# Design review: a minibinder against a Magnetospirillum STAS domain

The target was a STAS domain-containing protein from Magnetospirillum, possibly a single domain of it. Its binding site was a mostly helical face, with nonpolar patches bordered by charged side chains.

Target sequence: MQYKVQNDGNIALVVLEGQLDFSANDTFEKLLDTLKSSKPAKLVFDLSGLTTIDSVGLGLLYIASEDLQGVPVVLRNPQGYVARLLDLTDASKMFQIERM

Starting binder, 77 residues: MSVEDVFKKHGIDEEKVKPKLRDAVISVARKVRKLRKEGVEDYKEIRQEIRDYMIEYGFKDKDVSIVFVYLFPELFN

The binder laid its second helix across this face, with its other helices and a loop around the edges. All structures and binding outcomes here were computed predictions, and none was measured in an assay. Each mutant was built on, and compared with, the best design so far, called the incumbent.

## 1. p.Tyr43Lys

The predicted effect of p.Tyr43Lys on binding was neutral. Binder Tyr43, in helix 3, lay against target Phe22, and lysine kept that contact, presumably through its hydrocarbon stem. The starting design remained the incumbent.

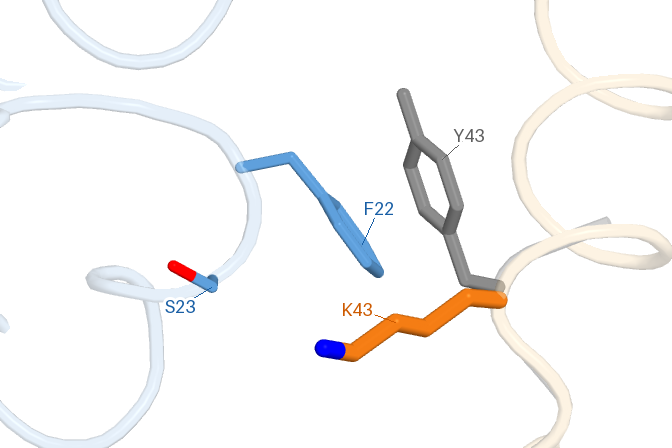
p.Tyr43Lys near target Phe22 and Ser23, with the old side chain gray, the new one orange and target residues blue. These views use one predicted model apiece and draw its polar contacts as dashes; the text counts only contacts that most of the models share.

## 2. p.Phe72Ser

The binder bearing p.Phe72Ser was predicted to engage the target far less tightly than the incumbent. Phe72, in a binder loop, rested on target Asp54, Ser55 and Leu85, whereas serine only grazed target Tyr81. The pose shifted, and binder Arg22 lost its salt bridge and backbone hydrogen bond to target Asp90. The nonpolar ring probably helped seat the whole binder.

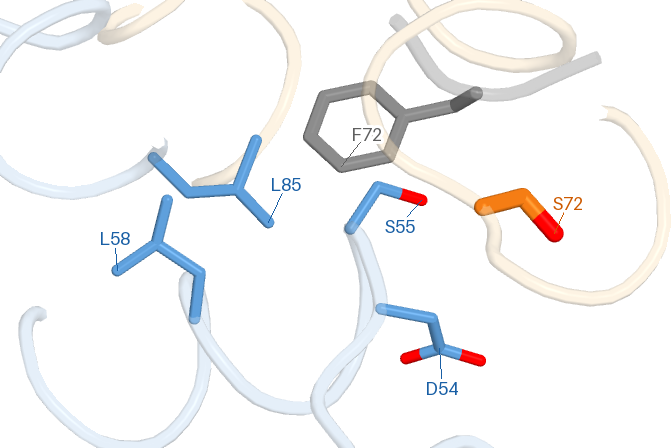
p.Phe72Ser near target Asp54, Ser55, Leu58 and Leu85.

## 3. p.Phe7Ser/p.Glu14Gln/p.Pro19Glu

With p.Phe7Ser/p.Glu14Gln/p.Pro19Glu built in, the binder was expected to be a looser partner. None of the new side chains held a steady target contact. Glutamine removed a like-charge pairing with target Asp87, but serine gave up the packing of binder Phe7 on target Leu88. Binder Val3 also left that leucine, and binder Glu4 lost its salt bridge to target Arg84. Helix 1 apparently loosened, though no mutation could be blamed individually.

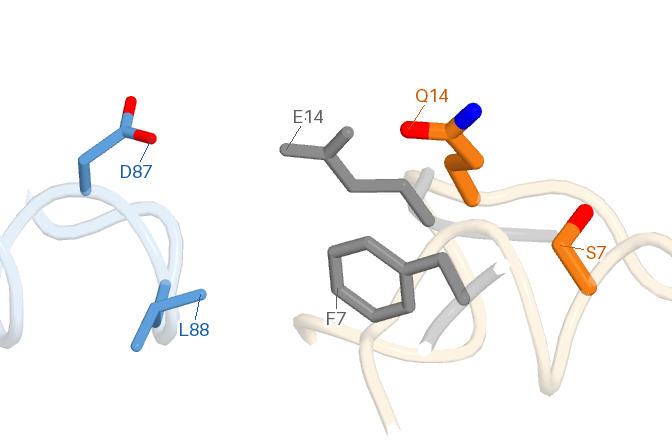
p.Phe7Ser/p.Glu14Gln near target Asp87 and Leu88.

## 4. p.Pro19Lys

The mutation p.Pro19Lys gave a probably better binder in the model. Binder Pro19, in helix 2, had only brushed target Asp90, and lysine made no lasting contact. The gains were nearby: binder Glu14 now formed a salt bridge with target Arg84 and packed on target Leu88, while binder Lys18 hydrogen-bonded to the backbone of target Asp87. Replacing a rigid proline with a positive residue near this acidic edge may have let the helix settle. This mutant became the incumbent.

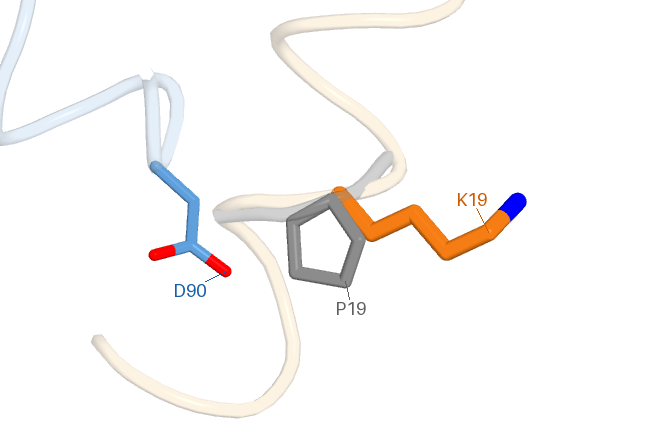
p.Pro19Lys near target Asp90.

## 5. p.Glu4Asp/p.Arg33Tyr/p.Leu75Tyr

In the prediction, p.Glu4Asp/p.Arg33Tyr/p.Leu75Tyr greatly weakened binding. Binder Asp4 kept the salt bridge to target Arg84, and binder Tyr75 gained a hydrogen bond to target Ser55. However, tyrosine at binder position 33 gave up arginine's salt bridges to target Glu29 and Asp67, and binder Arg22 lost its hydrogen bonds to the target backbone. Removing a positive charge from an acidic patch was a plausible cause, but was not tested alone.

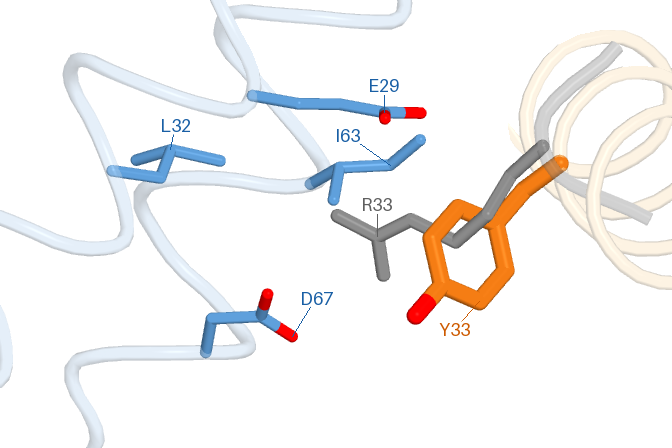
p.Arg33Tyr near target Glu29, Leu32, Ile63 and Asp67.

## 6. p.Glu14Lys/p.Val25Leu/p.Glu74Asn

Compared with the incumbent, p.Glu14Lys/p.Val25Leu/p.Glu74Asn was predicted to reduce affinity sharply. Binder Lys14 paired with target Asp87 in place of Arg84 and left target Leu88. Binder Leu25, in helix 2, reached target Thr89 but lost valine's contacts with target Gly59 and Tyr62. In the binder loop, Asn74 removed a like-charge pairing with target Asp54 but also the hydrogen bonds to target Ser55. Relieving repulsion apparently did not offset these combined losses.

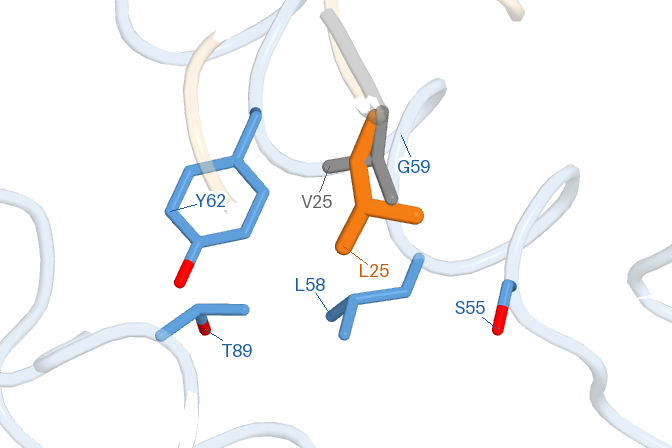
p.Val25Leu near target Ser55, Leu58, Gly59, Tyr62 and Thr89.

## 7. p.Tyr43Lys

On the incumbent carrying Lys19, the computed effect of p.Tyr43Lys was neutral. The lysine again packed on target Phe22 and added a hydrogen bond to target Ser23, while binder Glu74 lost one to target Ser55. The position did not seem to need an aromatic ring, and the incumbent stood.

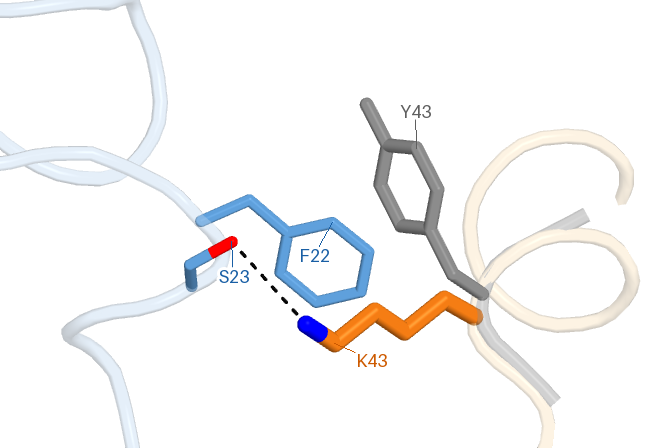
p.Tyr43Lys near target Phe22 and Ser23.

## 8. p.Glu14Gln/p.Ile26Leu/p.Arg33Tyr

The binder bearing p.Glu14Gln/p.Ile26Leu/p.Arg33Tyr was predicted to bind far less tightly. The model could not place it with confidence, so its contacts offered no explanation. In the incumbent, Glu14 had paired with target Arg84, Ile26 had packed on target Tyr62, and Arg33 had bridged target Glu29 and Asp67. Losing charges at both ends of helix 2 may have been too costly.

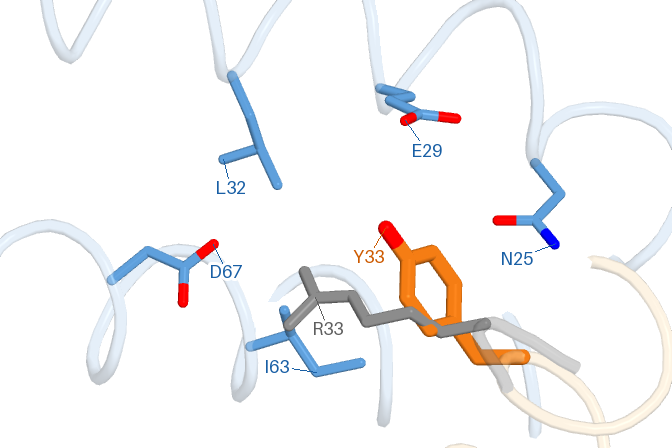
p.Arg33Tyr near target Asn25, Glu29, Leu32, Ile63 and Asp67.

## 9. p.Val25Leu

Engineering in p.Val25Leu alone was expected to give the target a looser partner. Binder Val25 fitted against target Ser55, Leu58, Gly59 and Tyr62. Leucine again traded target Gly59 for Thr89, and binder Glu14 lost its hold on target Arg84 and Leu88. Glycine lets a partner helix approach closely, so the longer side chain probably disturbed a snug fit.

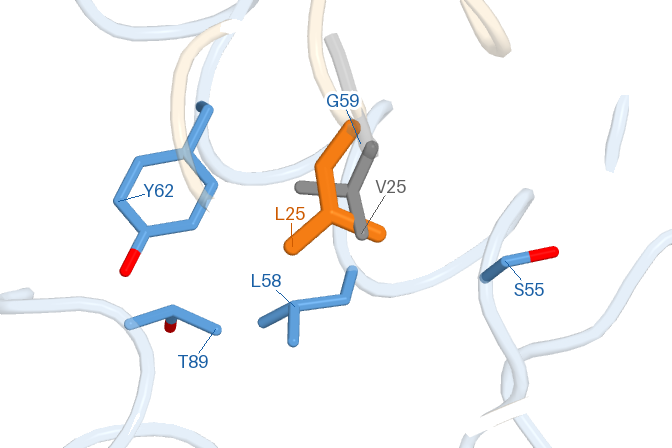
p.Val25Leu near target Ser55, Leu58, Gly59, Tyr62 and Thr89.

## 10. p.Leu21Thr/p.Phe72Tyr/p.Glu74Gln

The mutant p.Leu21Thr/p.Phe72Tyr/p.Glu74Gln was modelled as probably a much worse binder. Binder Thr21 packed more fully on target Leu88 and Thr89 than leucine had. Binder Tyr72 moved from target Asp54 toward Leu88, and binder Gln74 left target Asp54 and Ser55 for Tyr81. Binder Glu4 and Glu14 both lost their salt bridges to target Arg84, suggesting that the new contacts came at the expense of established ones.

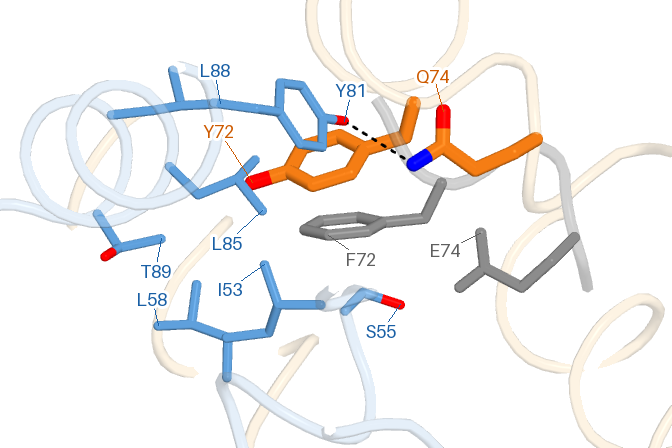
p.Phe72Tyr/p.Glu74Gln near target Ser55, Leu58, Tyr81, Leu85 and Leu88.

## 11. p.Ala29Trp

Placing p.Ala29Trp in the binder greatly weakened predicted binding. Binder Ala29, in helix 2, sat against target Gly59, Leu60 and Ile63. Tryptophan hydrogen-bonded to the backbone of target Gly59 and spread onto target Tyr62 and Glu66, but binder Arg22 lost its packing on Tyr62 and its hydrogen bonds to the target backbone. The ring was probably too bulky for this close approach between helices.

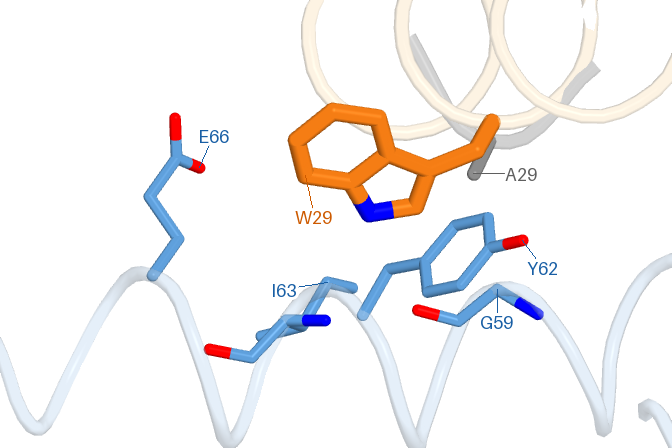
p.Ala29Trp near target Gly59, Tyr62, Ile63 and Glu66, with the old binder laid onto the new pose.

## 12. p.Gly58Leu

Relative to the incumbent, p.Gly58Leu was predicted to preserve affinity. Neither residue at this position in binder helix 3 touched the target steadily, which probably explained the tolerance. Binder Phe68 lost its contact with target Ser55 at no evident cost. The incumbent was retained.

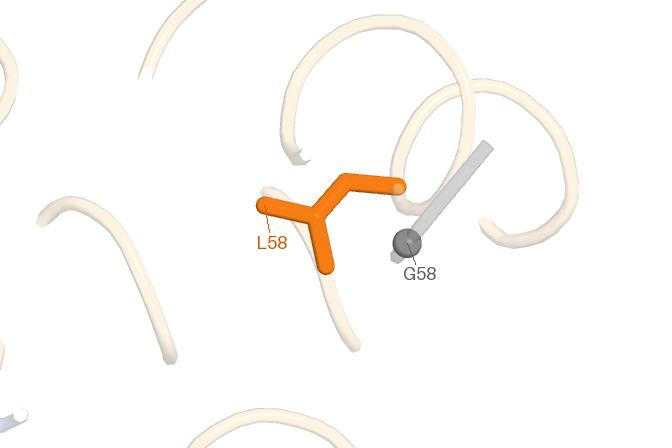
p.Gly58Leu, with the old binder laid onto the new pose and no target residue close enough to draw.

## 13. p.Phe72Tyr

The predicted effect of p.Phe72Tyr alone was strongly negative. Binder Tyr72 kept target Ser55 but lost Asp54 and Leu85, and binder Val25 came away from target Ser55 and Gly59. A hydroxyl adds length and is costly to bury without a partner. Together with the serine result, this suggested that the site needed both the size and the nonpolar character of phenylalanine.

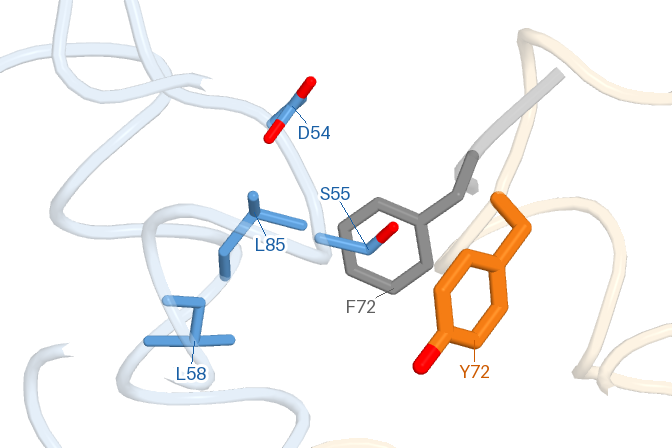
p.Phe72Tyr near target Asp54, Ser55, Leu58 and Leu85.

## 14. p.Arg22Ala

The binder bearing p.Arg22Ala was computed to engage the target much less tightly. Binder Arg22, in helix 2, packed on target Tyr62, Thr89 and Met94 and hydrogen-bonded to the backbone of target Thr89 and Asp90. Alanine only skimmed Tyr62 and Thr89, and binder Glu14 and Val25 lost packing too. Arginine probably anchored the helix by combining a long stem with a hydrogen-bonding tip.

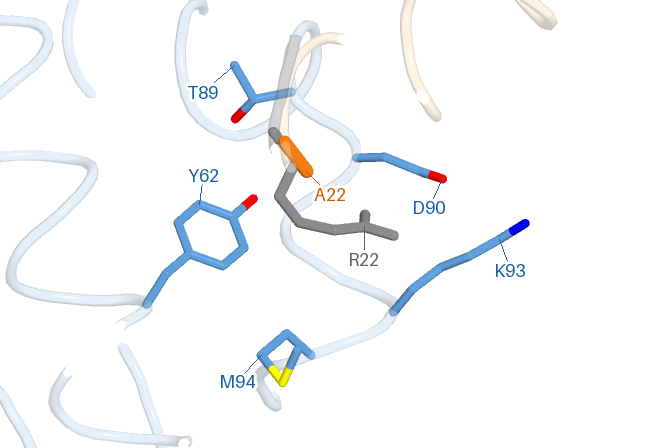
p.Arg22Ala near target Tyr62, Thr89, Asp90, Lys93 and Met94.

## 15. p.Val28Leu/p.Tyr43Lys/p.Gly58Leu

With p.Val28Leu/p.Tyr43Lys/p.Gly58Leu introduced, the binder was expected to be a tighter partner. Binder Leu28, in helix 2, kept valine's contacts with target Ser55 and Val56, Lys43 stayed on target Phe22, and binder Leu58 remained clear of the target. Binder Arg47 and Ile50 newly packed on Phe22, while binder Val32 left it and binder Glu74 lost contacts with target Asp54 and Ser55.

The other two mutations had each been neutral alone, which pointed to Leu28 or to the combination, but Leu28 was never isolated. All three were carried forward in the new incumbent.

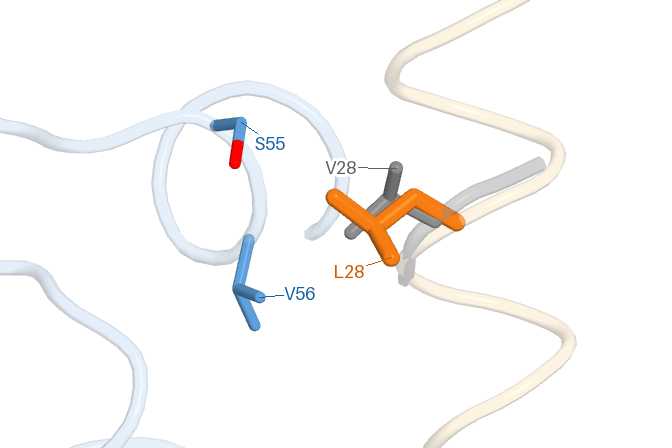
p.Val28Leu near target Ser55 and Val56.

## 16. p.Glu4Met/p.Arg36Asp/p.Phe72Val

The model marked p.Glu4Met/p.Arg36Asp/p.Phe72Val as probably a far worse binder. Binder Met4 lost the salt bridge to target Arg84, and binder Val72 made no steady target contact. Binder Asp36 replaced arginine's salt bridge to target Asp26 with a like charge near both Asp26 and Glu29. Any of these could have contributed.

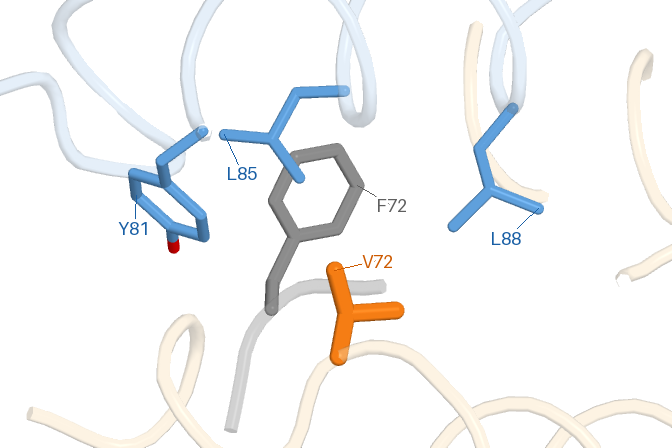
p.Phe72Val near target Tyr81, Leu85 and Leu88, with the old binder laid onto the new pose.

## 17. p.Arg47Tyr

In the prediction, p.Arg47Tyr weakened binding. Both side chains packed on target Phe22 from binder helix 3, so the local contact did not explain the result. Elsewhere, binder Arg22 lost its hydrogen bond to the backbone of target Thr89, and binder Val25 left target Ser55 and Gly59. The stiffer ring may have nudged the binder out of position.

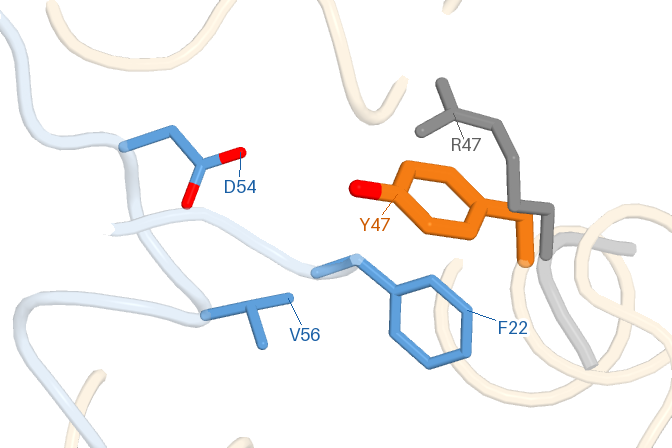
p.Arg47Tyr near target Phe22, Asp54 and Val56.

## 18. p.Glu14Arg/p.Arg33Asp/p.Ile46Leu

Against the incumbent, p.Glu14Arg/p.Arg33Asp/p.Ile46Leu was predicted to reduce affinity greatly. Binder Leu46 kept isoleucine's contact with target Phe22. Binder Arg14 paired with target Asp87 but gave up Arg84 and Leu88, and binder Glu4 also lost target Arg84. Binder Asp33 exchanged arginine's salt bridges for a like charge beside target Glu29. The charge reversals were the likelier causes, though neither was isolated.

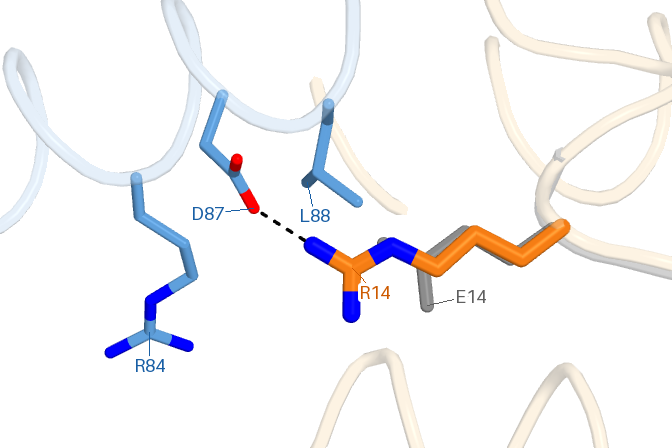
p.Glu14Arg near target Arg84, Asp87 and Leu88.

## 19. p.Glu14Leu

Introducing p.Glu14Leu was expected to leave the target with a looser partner. Binder Leu14 still packed on target Leu88 but could not pair with Arg84. Binder Phe7 lost its contact with Leu88, and binder Lys18 its salt bridge to target Asp87. Glutamate's attraction to Arg84 apparently outweighed its closeness to Asp87, consistent with the other replacements tried here.

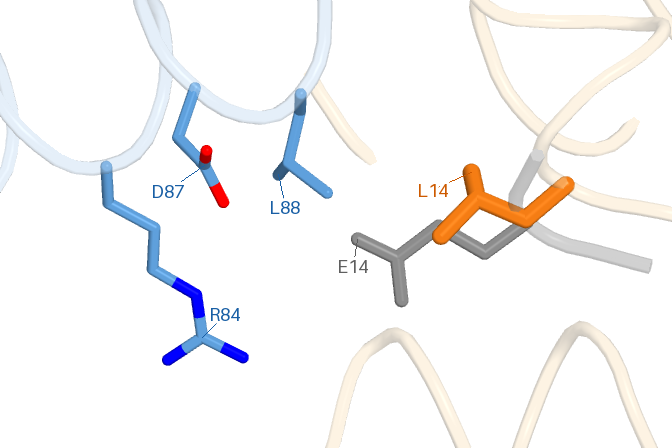
p.Glu14Leu near target Arg84, Asp87 and Leu88.

## The final design

The best design was mutant 15, carrying p.Pro19Lys/p.Val28Leu/p.Tyr43Lys/p.Gly58Leu. It was predicted to bind far better than the starting design, with a confidently modelled interface.

Final sequence: MSVEDVFKKHGIDEEKVKKKLRDAVISLARKVRKLRKEGVEDKKEIRQEIRDYMIEYLFKDKDVSIVFVYLFPELFN

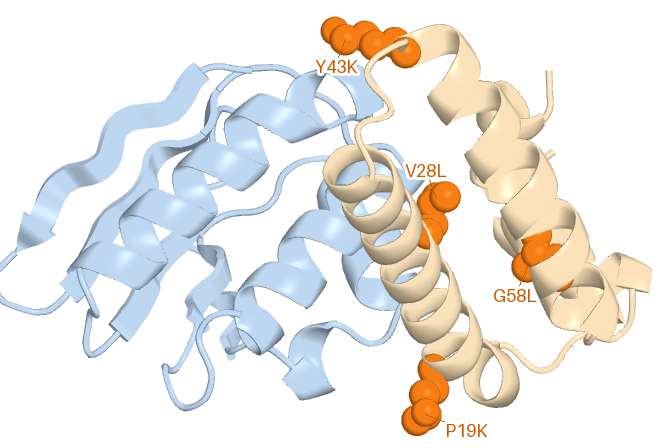
The final complex, with the target pale blue, the binder pale orange and side chains that differ from the start as orange spheres.

## What this target wants from a binder

The predictions favored a closely seated helix 2, with compact binder Val25 and Ala29 over target Gly59 and leucine accommodated at binder position 28 beside target Val56. Binder Arg22 appeared to anchor this helix against target Tyr62, Thr89, Asp90 and Met94, while binder Phe72 supplied a nonpolar ring against target Ser55 and Leu85. Lysine was preferred to proline at binder position 19, apparently indirectly.

At the edges, the predictions favored matched charges: binder Glu14 and Glu4 toward target Arg84, Lys18 toward target Asp87, and Arg33 and Arg36 toward target Asp26, Glu29 and Asp67. Of these, only Glu14 was tested alone. Target Leu88 was covered by binder Val3, Phe7 and Leu71, and target Phe22 by helix 3, where position 43 accepted tyrosine or lysine and position 47 preferred arginine to tyrosine.

The predictions argued against added bulk at binder positions 25 and 29, shortening Arg22, making Phe72 smaller or more polar, and removing or reversing the paired charges. New local contacts seldom paid when they displaced these anchors.